Interviewer: How does a nanobody grip a helical surface where charged side chains sit right beside exposed hydrophobic ones? That is the problem at this site on the cell division protein ZapA from Geothermobacter hydrogeniphilus.

The target sequence is: MRSPAVKRATQVTILGQPYTVRSDSTPEQIARVADFVNEQLTAVAQAAPTADTRHITVLTLLNIAGSYLELQAEQGGADQRRLQDLIERIDRAEAR

The starting nanobody is: QVQLVESGGGLVQAGDSLRLSCAASGRPLIFYEMGWFRQAPGKERERVASISFAGSRTDYADSVKGRFTISRDNAKRTLYLQMNTLKPEDTAVYYCAARDLRGRTYWGQGTQVTVSS

Predicted structure:
């Protein structure tokens, strides 16, 4: 639980360079997000060894956005499965 | 939210190799740090190996270094543990684990590995 509207300055390192992030999230959460971003950037850099940093950053943003869209589509399927599970439970209860 | 199902366990002899798989459903794996844990009877669950979101960092318990290899295939939504040169001390239930960006951990049901002398 967070205090209302209090923002903290947390320093993270992205591709070896420091950035200050102002957020109401905890420093621990910000560090996890930074770790995730660095992992994606490193993976793209390994797959495109001749690309410069700007190119790697753009490709990484596109990859993350594509994965987010995939996540949204799968959440719709999960919601459908939950509905079907509830219907089966209701049907079993009514049959008793 | 992510569902994890381990497979590949079994009974083997000391010195054998075994490969565990963990299938994840419903979610892209890039959003999870992944790991293998194990629990022998009467003992606490312990970390065996872990792997970062994209696989650039791995870490191993001292007892398995050089023998076990963790890997992930995000496209197939699968985590692997290659276990070489198995010892009776490796006998345990092995659990797949995923940790999301908020720090929440999700567990599989486990798969039994038994290594006889």
């Amino acid at each position: 639980m967070r205090s209302p509207a209090v923002k903290r300055a947390t320093q993270v390192t992205i591709l070896g360079q420091p950035y200050t992030v102002r957020s109401d999230s905890t420093p621990e959460q910000i560090a996890r997000v930074a770790d995730f971003v660095n992992e994606q950037l490193t993976a793209v850099a390994q797959a495109a060894p001749t690309a410069d940093t700007r190119h790697i950053t753009v490709l990484t943003l596109l990859n993350i956005a594509g994965s987010y869209l995939e996540l949204q589509a799968e959440q719709g399927g999960a919601d459908q499965r939950r509905l079907q599970d509830l219907i089966e439970r209701i049907d079993r209860a009514e049959a008793r | 939210q992510v569902q994890l199902v381990e497979s590949g366990g079994g009974l083997v002899q000391a010195g054998d190799s075994l490969r565990l798989s963990c299938a994840a459903s419903g979610r892209p794996l890039i959003f999870y740090e992944m790991g293998w844990f194990r629990q022998a009877p009467g003992k606490e669950r312990e970390r065996v190996a872990s792997i970062s979101f994209a696989g650039s960092r791995t870490d191993y318990a001292d007892s398995v270094k050089g023998r076990f290899t963790i890997s992930r295939d995000n496209a197939k939504r699968t985590l692997y543990l290659q276990m070489n040169t198995l010892k009776p001390e490796d006998t345990a239930v092995y659990y797949c684990a995923a940790r999301d960006l908020r720090g929440r951990t999700y567990w599989g049901q486990g798969t039994q590995v038994t290594v006889s002398s």

Designer: It has to cover the greasy surface while finding partners for the charges it takes out of water. Every structure and outcome here is computed rather than measured, from comparisons of predicted interfaces. Numbering is sequential along each chain, with no antibody scheme.

At the start, the binder's CDR1 loop lies against target F36, S67, E70 and L71. CDR2 gathers around target E39, and CDR3 meets target Q29, R32 and F36. Each design is made from the best so far, which I call the baseline.

Interviewer: Does I30→V with G55→L leave binding unchanged?

Designer: No, predicted binding goes down. In the baseline, binder I30 rests on target F36 and S67, and the backbone of binder G55 hydrogen-bonds to target E39. Valine shortens the first side chain, while leucine may strain a turn that suits glycine. The variant has no reliable pose, so neither explanation can be checked.

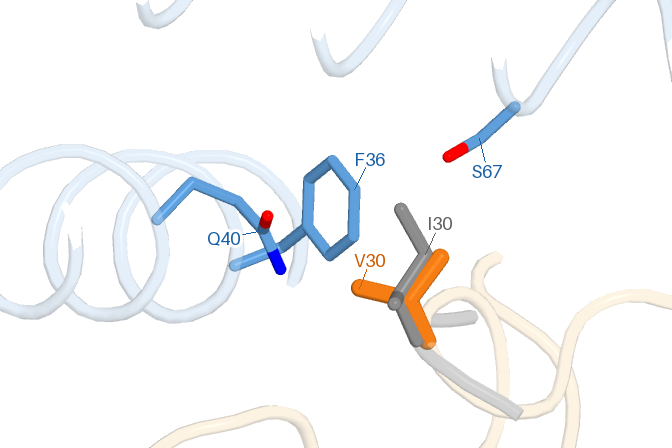
I30→V near target F36, Q40 and S67, with the old side chain gray, the new one orange and target residues blue. Dashes in these pictures mark polar contacts in a single prediction; the discussion ignores those that don't recur across predictions.

Interviewer: Is P28→E with R102→Y worth synthesizing for tighter binding?

Designer: No, it is predicted to bind worse. Binder P28 lies against target E70 and L71, while binder R102 only grazes target Q29. The new placement is uncertain, but a glutamate beside target E70 could be repelled, and losing proline may loosen CDR1.

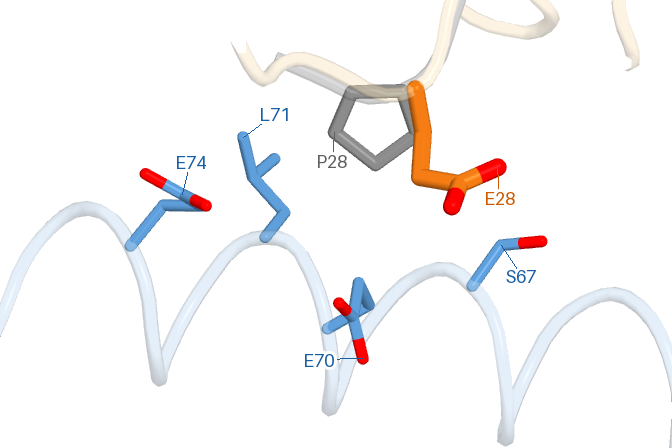
P28→E with target S67, E70, L71 and E74.

Interviewer: Does I30→H bind more tightly or more loosely than the baseline?

Designer: Neither; it is predicted to bind about as well. Histidine gives up isoleucine's contact with target F36, but stays against target S67 and adds a hydrogen bond to it. That looks like an even trade, and the starting design remains the baseline.

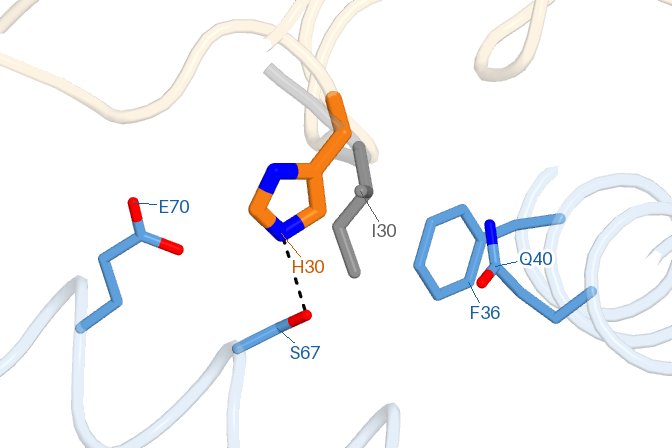
I30→H with target F36, Q40, S67 and E70.

Interviewer: What is the effect of F53→W on binding?

Designer: Positive, as predicted. In CDR2, phenylalanine lies against target F36 and E39. Tryptophan keeps both contacts, reaches target R32 and hydrogen-bonds to target D35, while its backbone bonds to E39. Its larger ring carries an NH donor, which plausibly suits this boundary between aromatic and acidic residues. Binder R57 loses its salt bridge to target E39, apparently a tolerable cost. This design becomes the baseline.

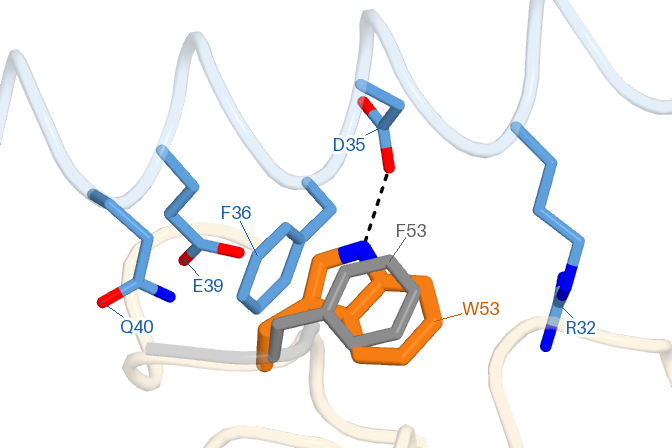
F53→W with target R32, D35, F36 and E39.

Interviewer: Where does R27→S with R104→T land relative to that baseline?

Designer: Above it in predicted binding, so both mutations carry forward. In CDR1, arginine leans on target L71, whereas serine only brushes L71 and E74. Binder position 104 has no lasting target contact before or after. Binder R57 regains its bridge to target E39, while binder G55 loses its backbone bond there. These contacts don't clearly explain the gain.

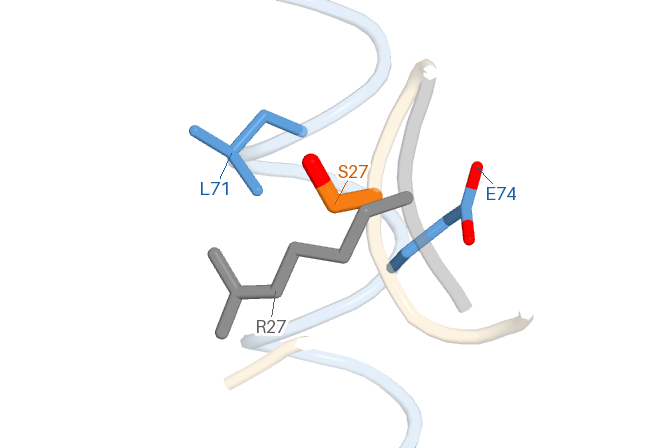
R27→S with target L71 and E74.

Interviewer: Would you expect P28→Y with R57→K to destabilise the complex?

Designer: Yes, the predicted loss is large. Tyrosine hydrogen-bonds to target E70 and reaches E74, but abandons proline's packing against target S67 and L71. Binder R57 bridges target D35 and E39, while lysine hardly reaches E39. Binder W53 also loses its bond to target D35, and framework R77 its bridge to target E70. Arginine's broad, forked tip may span the acids in a way lysine cannot, though either mutation could be responsible.

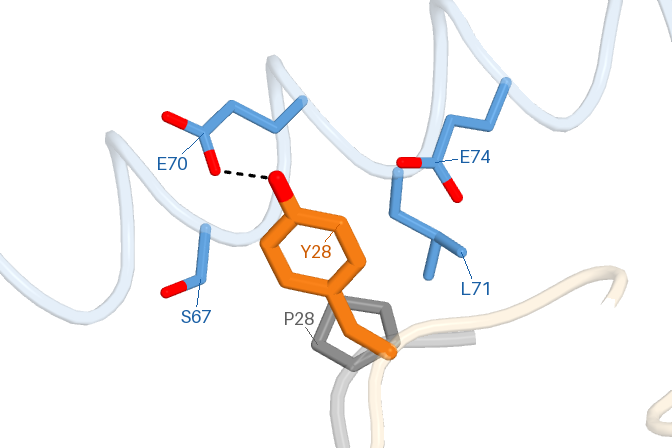
P28→Y with target S67, E70, L71 and E74.

Interviewer: Does binding stay the same with F31→Y and L101→Q?

Designer: No, predicted binding falls sharply. Binder F31 sits against target F36, S67 and L71. Binder L101 covers target V33 and F36, with backbone bonds to target Q29 and R32. No dependable pose emerges, but both mutations bring polar groups to a largely hydrophobic patch, where burying them is probably costly.

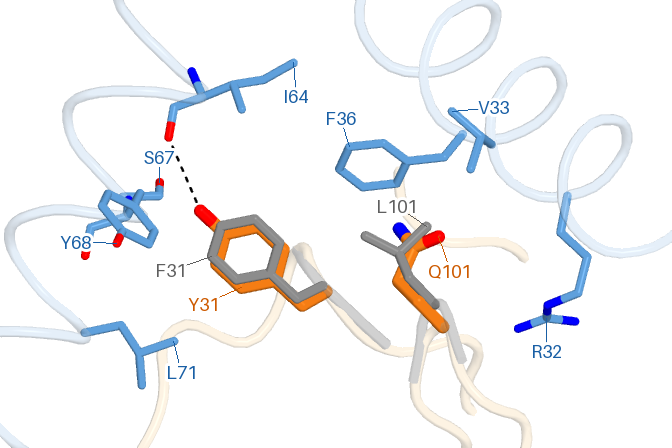
F31→Y and L101→Q with target V33, F36, I64, S67, Y68 and L71.

Interviewer: Would L101→P alone be worth making for a tighter binder?

Designer: No, it is expected to bind far worse, and it cannot be placed with confidence. Proline lacks leucine's reach toward target V33 and F36. It also removes the backbone NH and constrains a stretch that bonds to target Q29 and R32. Either effect could matter, but this single mutation marks the position as sensitive.

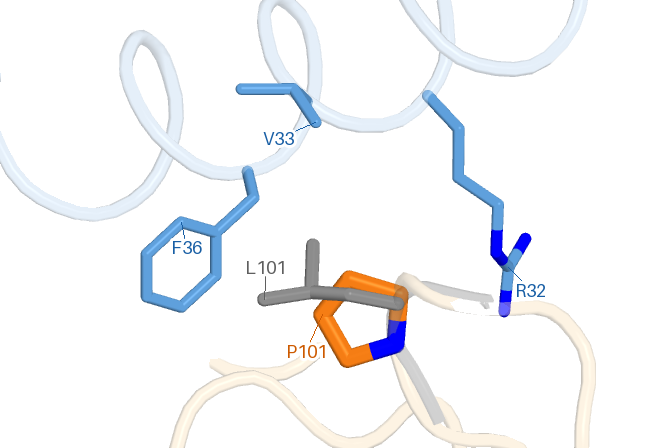
L101→P laid onto the earlier design's pose, with target R32, V33 and F36.

Interviewer: Is binding tighter or looser with L101→N and R102→S?

Designer: Much looser in the prediction. The binder adopts a different pose, in which neither new residue keeps steady contact with the target. Binder R102 only skims target Q29 in the baseline, so I suspect the larger cost is replacing leucine with a polar amide over target V33 and F36.

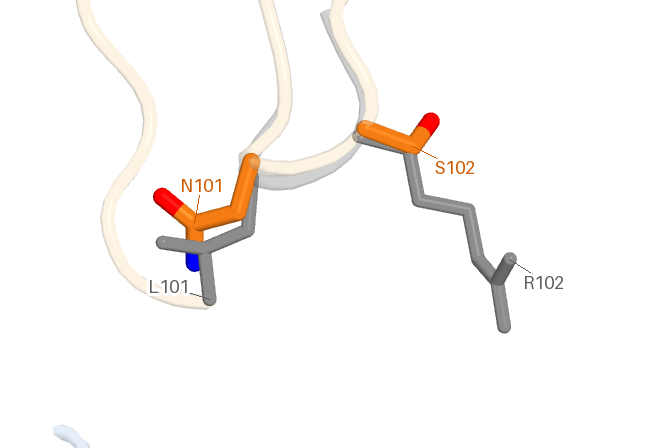
L101→N and R102→S, with the old binder laid onto the new pose.

Interviewer: What does L101→F with G103→D do to binding?

Designer: Negative, by the prediction. Phenylalanine still meets target F36, but loses target V33 and the backbone bonds to Q29 and R32. Aspartate, like the glycine it replaces, only grazes target R32 and forms no salt bridge. Shape may matter at binder position 101 as well as hydrophobicity, although the paired mutation clouds that reading.

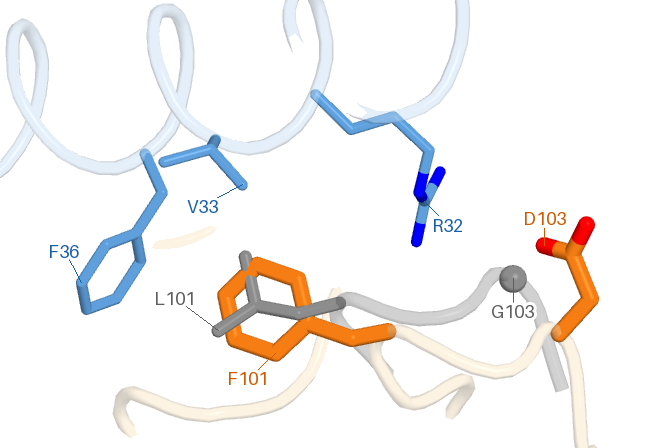
L101→F and G103→D with target R32, V33 and F36.

Interviewer: Where does W53→Y with L101→Y stand against the baseline?

Designer: Far below it in predicted binding. Binder Y53 lies against target D35, F36 and E39 without tryptophan's hydrogen bonds or its contact with target R32. Binder Y101 touches target Q29 and V33 but leaves F36. Binder E33 and R99 also lose their hold on target R32, so the disturbance seems to spread beyond the mutated positions.

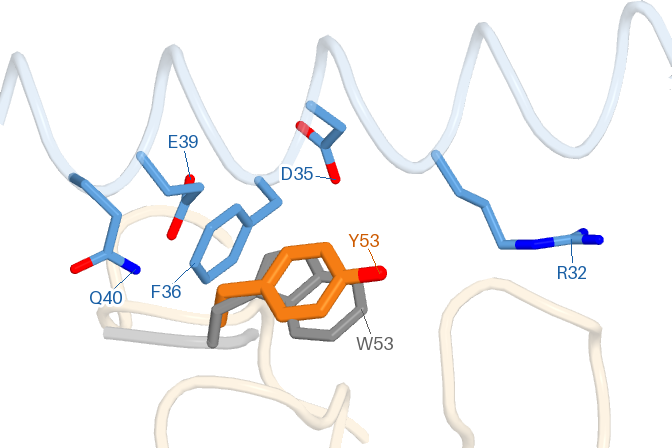
W53→Y with target R32, D35, F36 and E39.

Interviewer: Should D100→Y with G103→H destabilise the complex?

Designer: Yes, it is predicted to be much less stable. Binder D100 bonds to target R32 through its backbone, and binder G103 lies at the fringe of that arginine. Bulky rings might distort CDR3 or crowd it, but without a trustworthy pose the cause stays open.

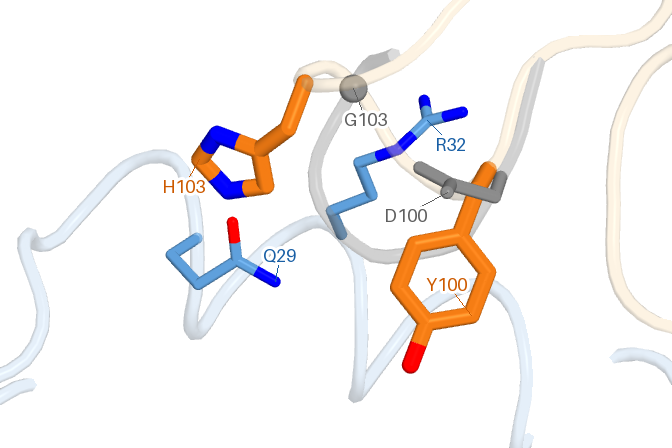
D100→Y and G103→H laid onto the earlier design's pose, with target Q29 and R32.

Interviewer: Does G26→H with S56→H leave binding unchanged?

Designer: No, predicted binding goes up. Binder S56 just hydrogen-bonds to target E39. Histidine keeps that bond, adds one to target Q46, and lays its ring against target E39, T42 and A43. It seems to suit this spot by covering more helix while remaining polar. At binder position 26, the backbone bond moves from target E74 to Q75. Elsewhere, binder F31 gains target Y68, and binder G55 bonds to target E39 again. Both histidines enter the baseline.

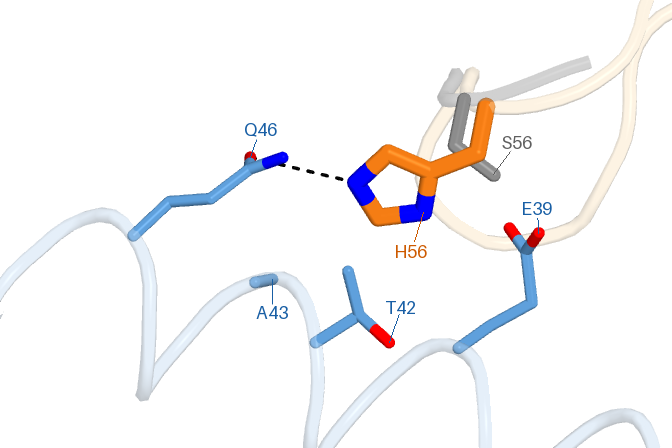
S56→H with target E39, T42, A43 and Q46.

Interviewer: Is H26→N worth synthesizing if I want tighter binding?

Designer: Probably not; predicted binding looks unchanged. The backbone bond to target Q75 goes, leaving light touches on target L71, E74 and Q75. That bond therefore seems dispensable, which hints that binder H56 is the more useful histidine. The baseline keeps H26.

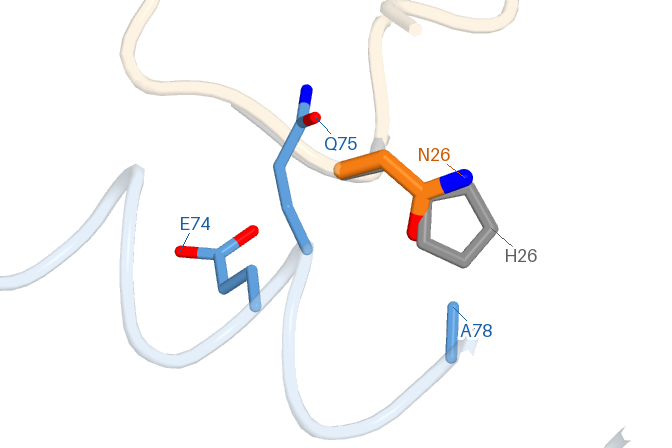
H26→N with target E74, Q75 and A78.

Interviewer: Does S52→K with L101→F hold the target more tightly or more loosely?

Designer: Far more loosely, as modelled. Lysine trades serine's hydrogen bond to target E39 for a salt bridge to target D35, and binder W53 and H56 lose their hydrogen bonds to E39 too. Phenylalanine keeps target V33 and F36 this time, but lacks the backbone bond to Q29. The long lysine may unsettle CDR2, though its share of the loss isn't isolated.

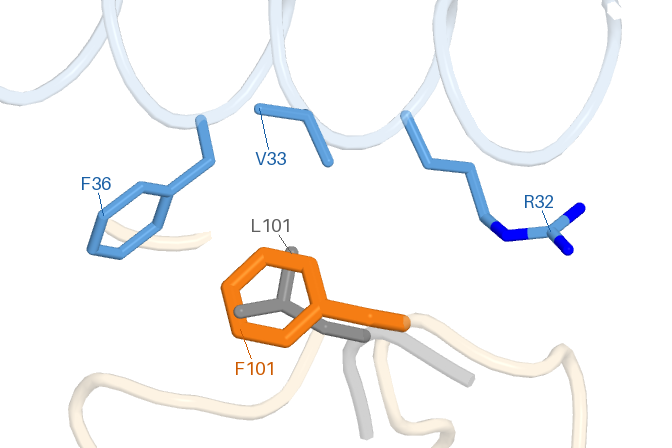
L101→F with target R32, V33 and F36.

Interviewer: What is the effect of A54→S with H56→D, briefly?

Designer: Strongly negative, in the prediction. Serine keeps alanine's backbone bond to target E39 and adds a side-chain bond. Aspartate, however, gives up histidine's contacts with target T42, A43 and Q46, and sets a negative charge beside E39. Repulsion and lost coverage plausibly outweigh the added bond.

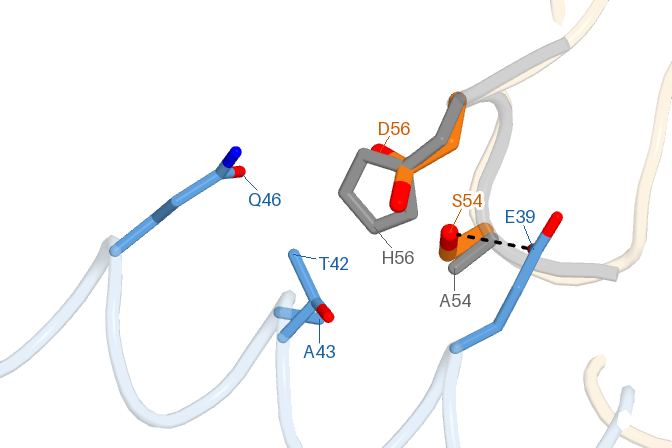
H56→D and A54→S with target E39, T42, A43 and Q46.

Interviewer: Where does P28→N with H56→S land?

Designer: Below the baseline in predicted binding. Asparagine hydrogen-bonds to target S67 and E70 in place of proline's packing against those residues and L71. Serine still bonds to target E39 but no longer reaches T42, A43 or Q46, and binder R57 loses its bridge to E39. The new polar contacts apparently don't repay the lost packing.

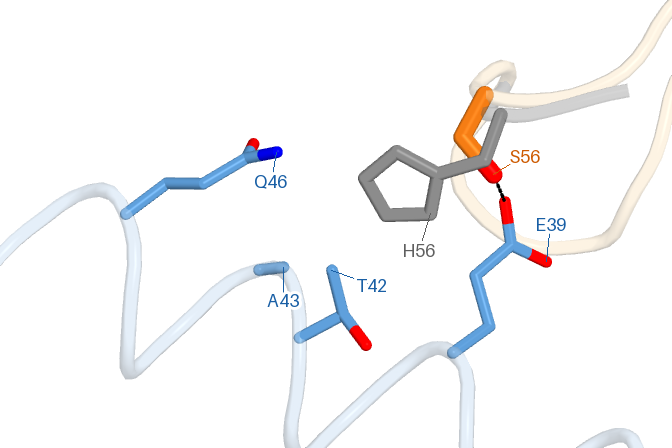
H56→S with target E39, T42, A43 and Q46.

Interviewer: Would you expect S52→V with G103→E to destabilise the complex?

Designer: Yes, I expect a large loss of stability. Valine touches target E39 but cannot replace serine's hydrogen bond, and binder W53 loses its backbone bond there. Glutamate settles against target R32 without a salt bridge. As with lysine at binder position 52, the bonding around target E39 thins, which suggests that a small hydroxyl fits best. Both designs carry a second mutation, though.

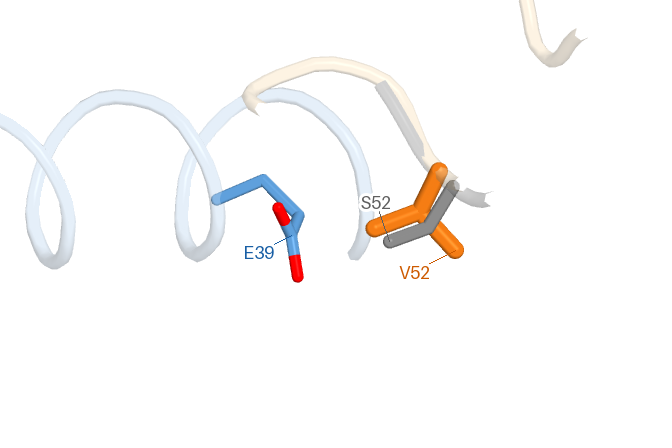
S52→V with target E39.

Interviewer: Does R57→G with R102→I leave binding where it is?

Designer: No, predicted binding goes down. Glycine removes the salt bridges to target D35 and E39, and binder W53 loses its hold on D35. Binder position 102 only skims target Q29 with either side chain. The bond from W53 to target D35 also disappears in the R57→K design, so arginine may help organise that corner.

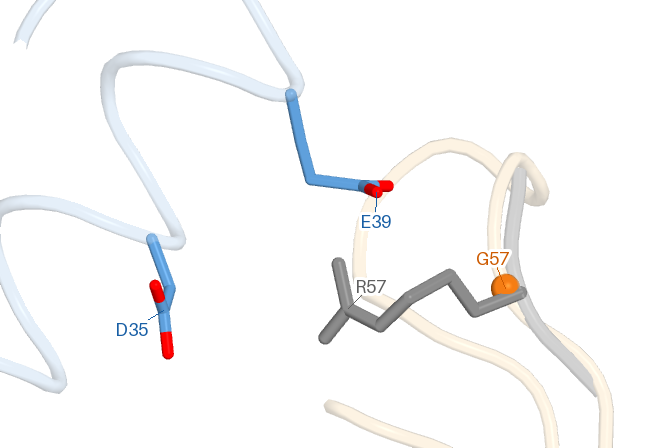
R57→G with target D35 and E39.

Interviewer: Which design is best overall?

Designer: The one carrying G26→H, R27→S, F53→W, S56→H and R104→T. It is predicted to bind far better than the start, and its interface is modelled with confidence.

Its sequence is: QVQLVESGGGLVQAGDSLRLSCAASHSPLIFYEMGWFRQAPGKERERVASISWAGHRTDYADSVKGRFTISRDNAKRTLYLQMNTLKPEDTAVYYCAARDLRGTTYWGQGTQVTVSS

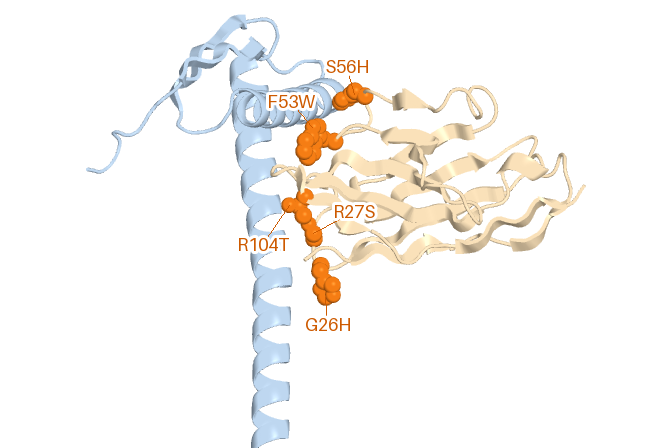
The whole final complex, with the target pale blue, the binder pale orange and side chains that differ from the start as orange spheres.

Interviewer: So what does this target want from a binder?

Designer: The predictions favor a CDR2 that surrounds target D35 and E39 with hydrogen-bond donors. On the binder, that means a small S52, a large ring with a donor at W53, available backbone at A54 and G55, a polar ring at H56 reaching along the helix, and R57 spanning both acids. Of the mutations kept, only F53→W shows its benefit in isolation.

Over the hydrophobic patch of target V33, F36 and L71, they favor the binder's nonpolar P28, F31 and especially L101, with the CDR3 backbone held against target Q29 and R32. Salt bridges flank that patch, from binder E33 to target R32 and from binder R77 to target E70 and E74. There is some freedom in CDR1, where position 26 tolerates asparagine and position 30 histidine.

The predictions argue against replacing binder L101 with proline, an amide or an aromatic ring, placing an acid beside target E39, enlarging binder S52 or G103, and giving up binder R57. Most of those warnings rest on paired mutations. Across them, a new hydrogen bond or salt bridge tends not to pay when it costs existing packing or neighbouring bonds.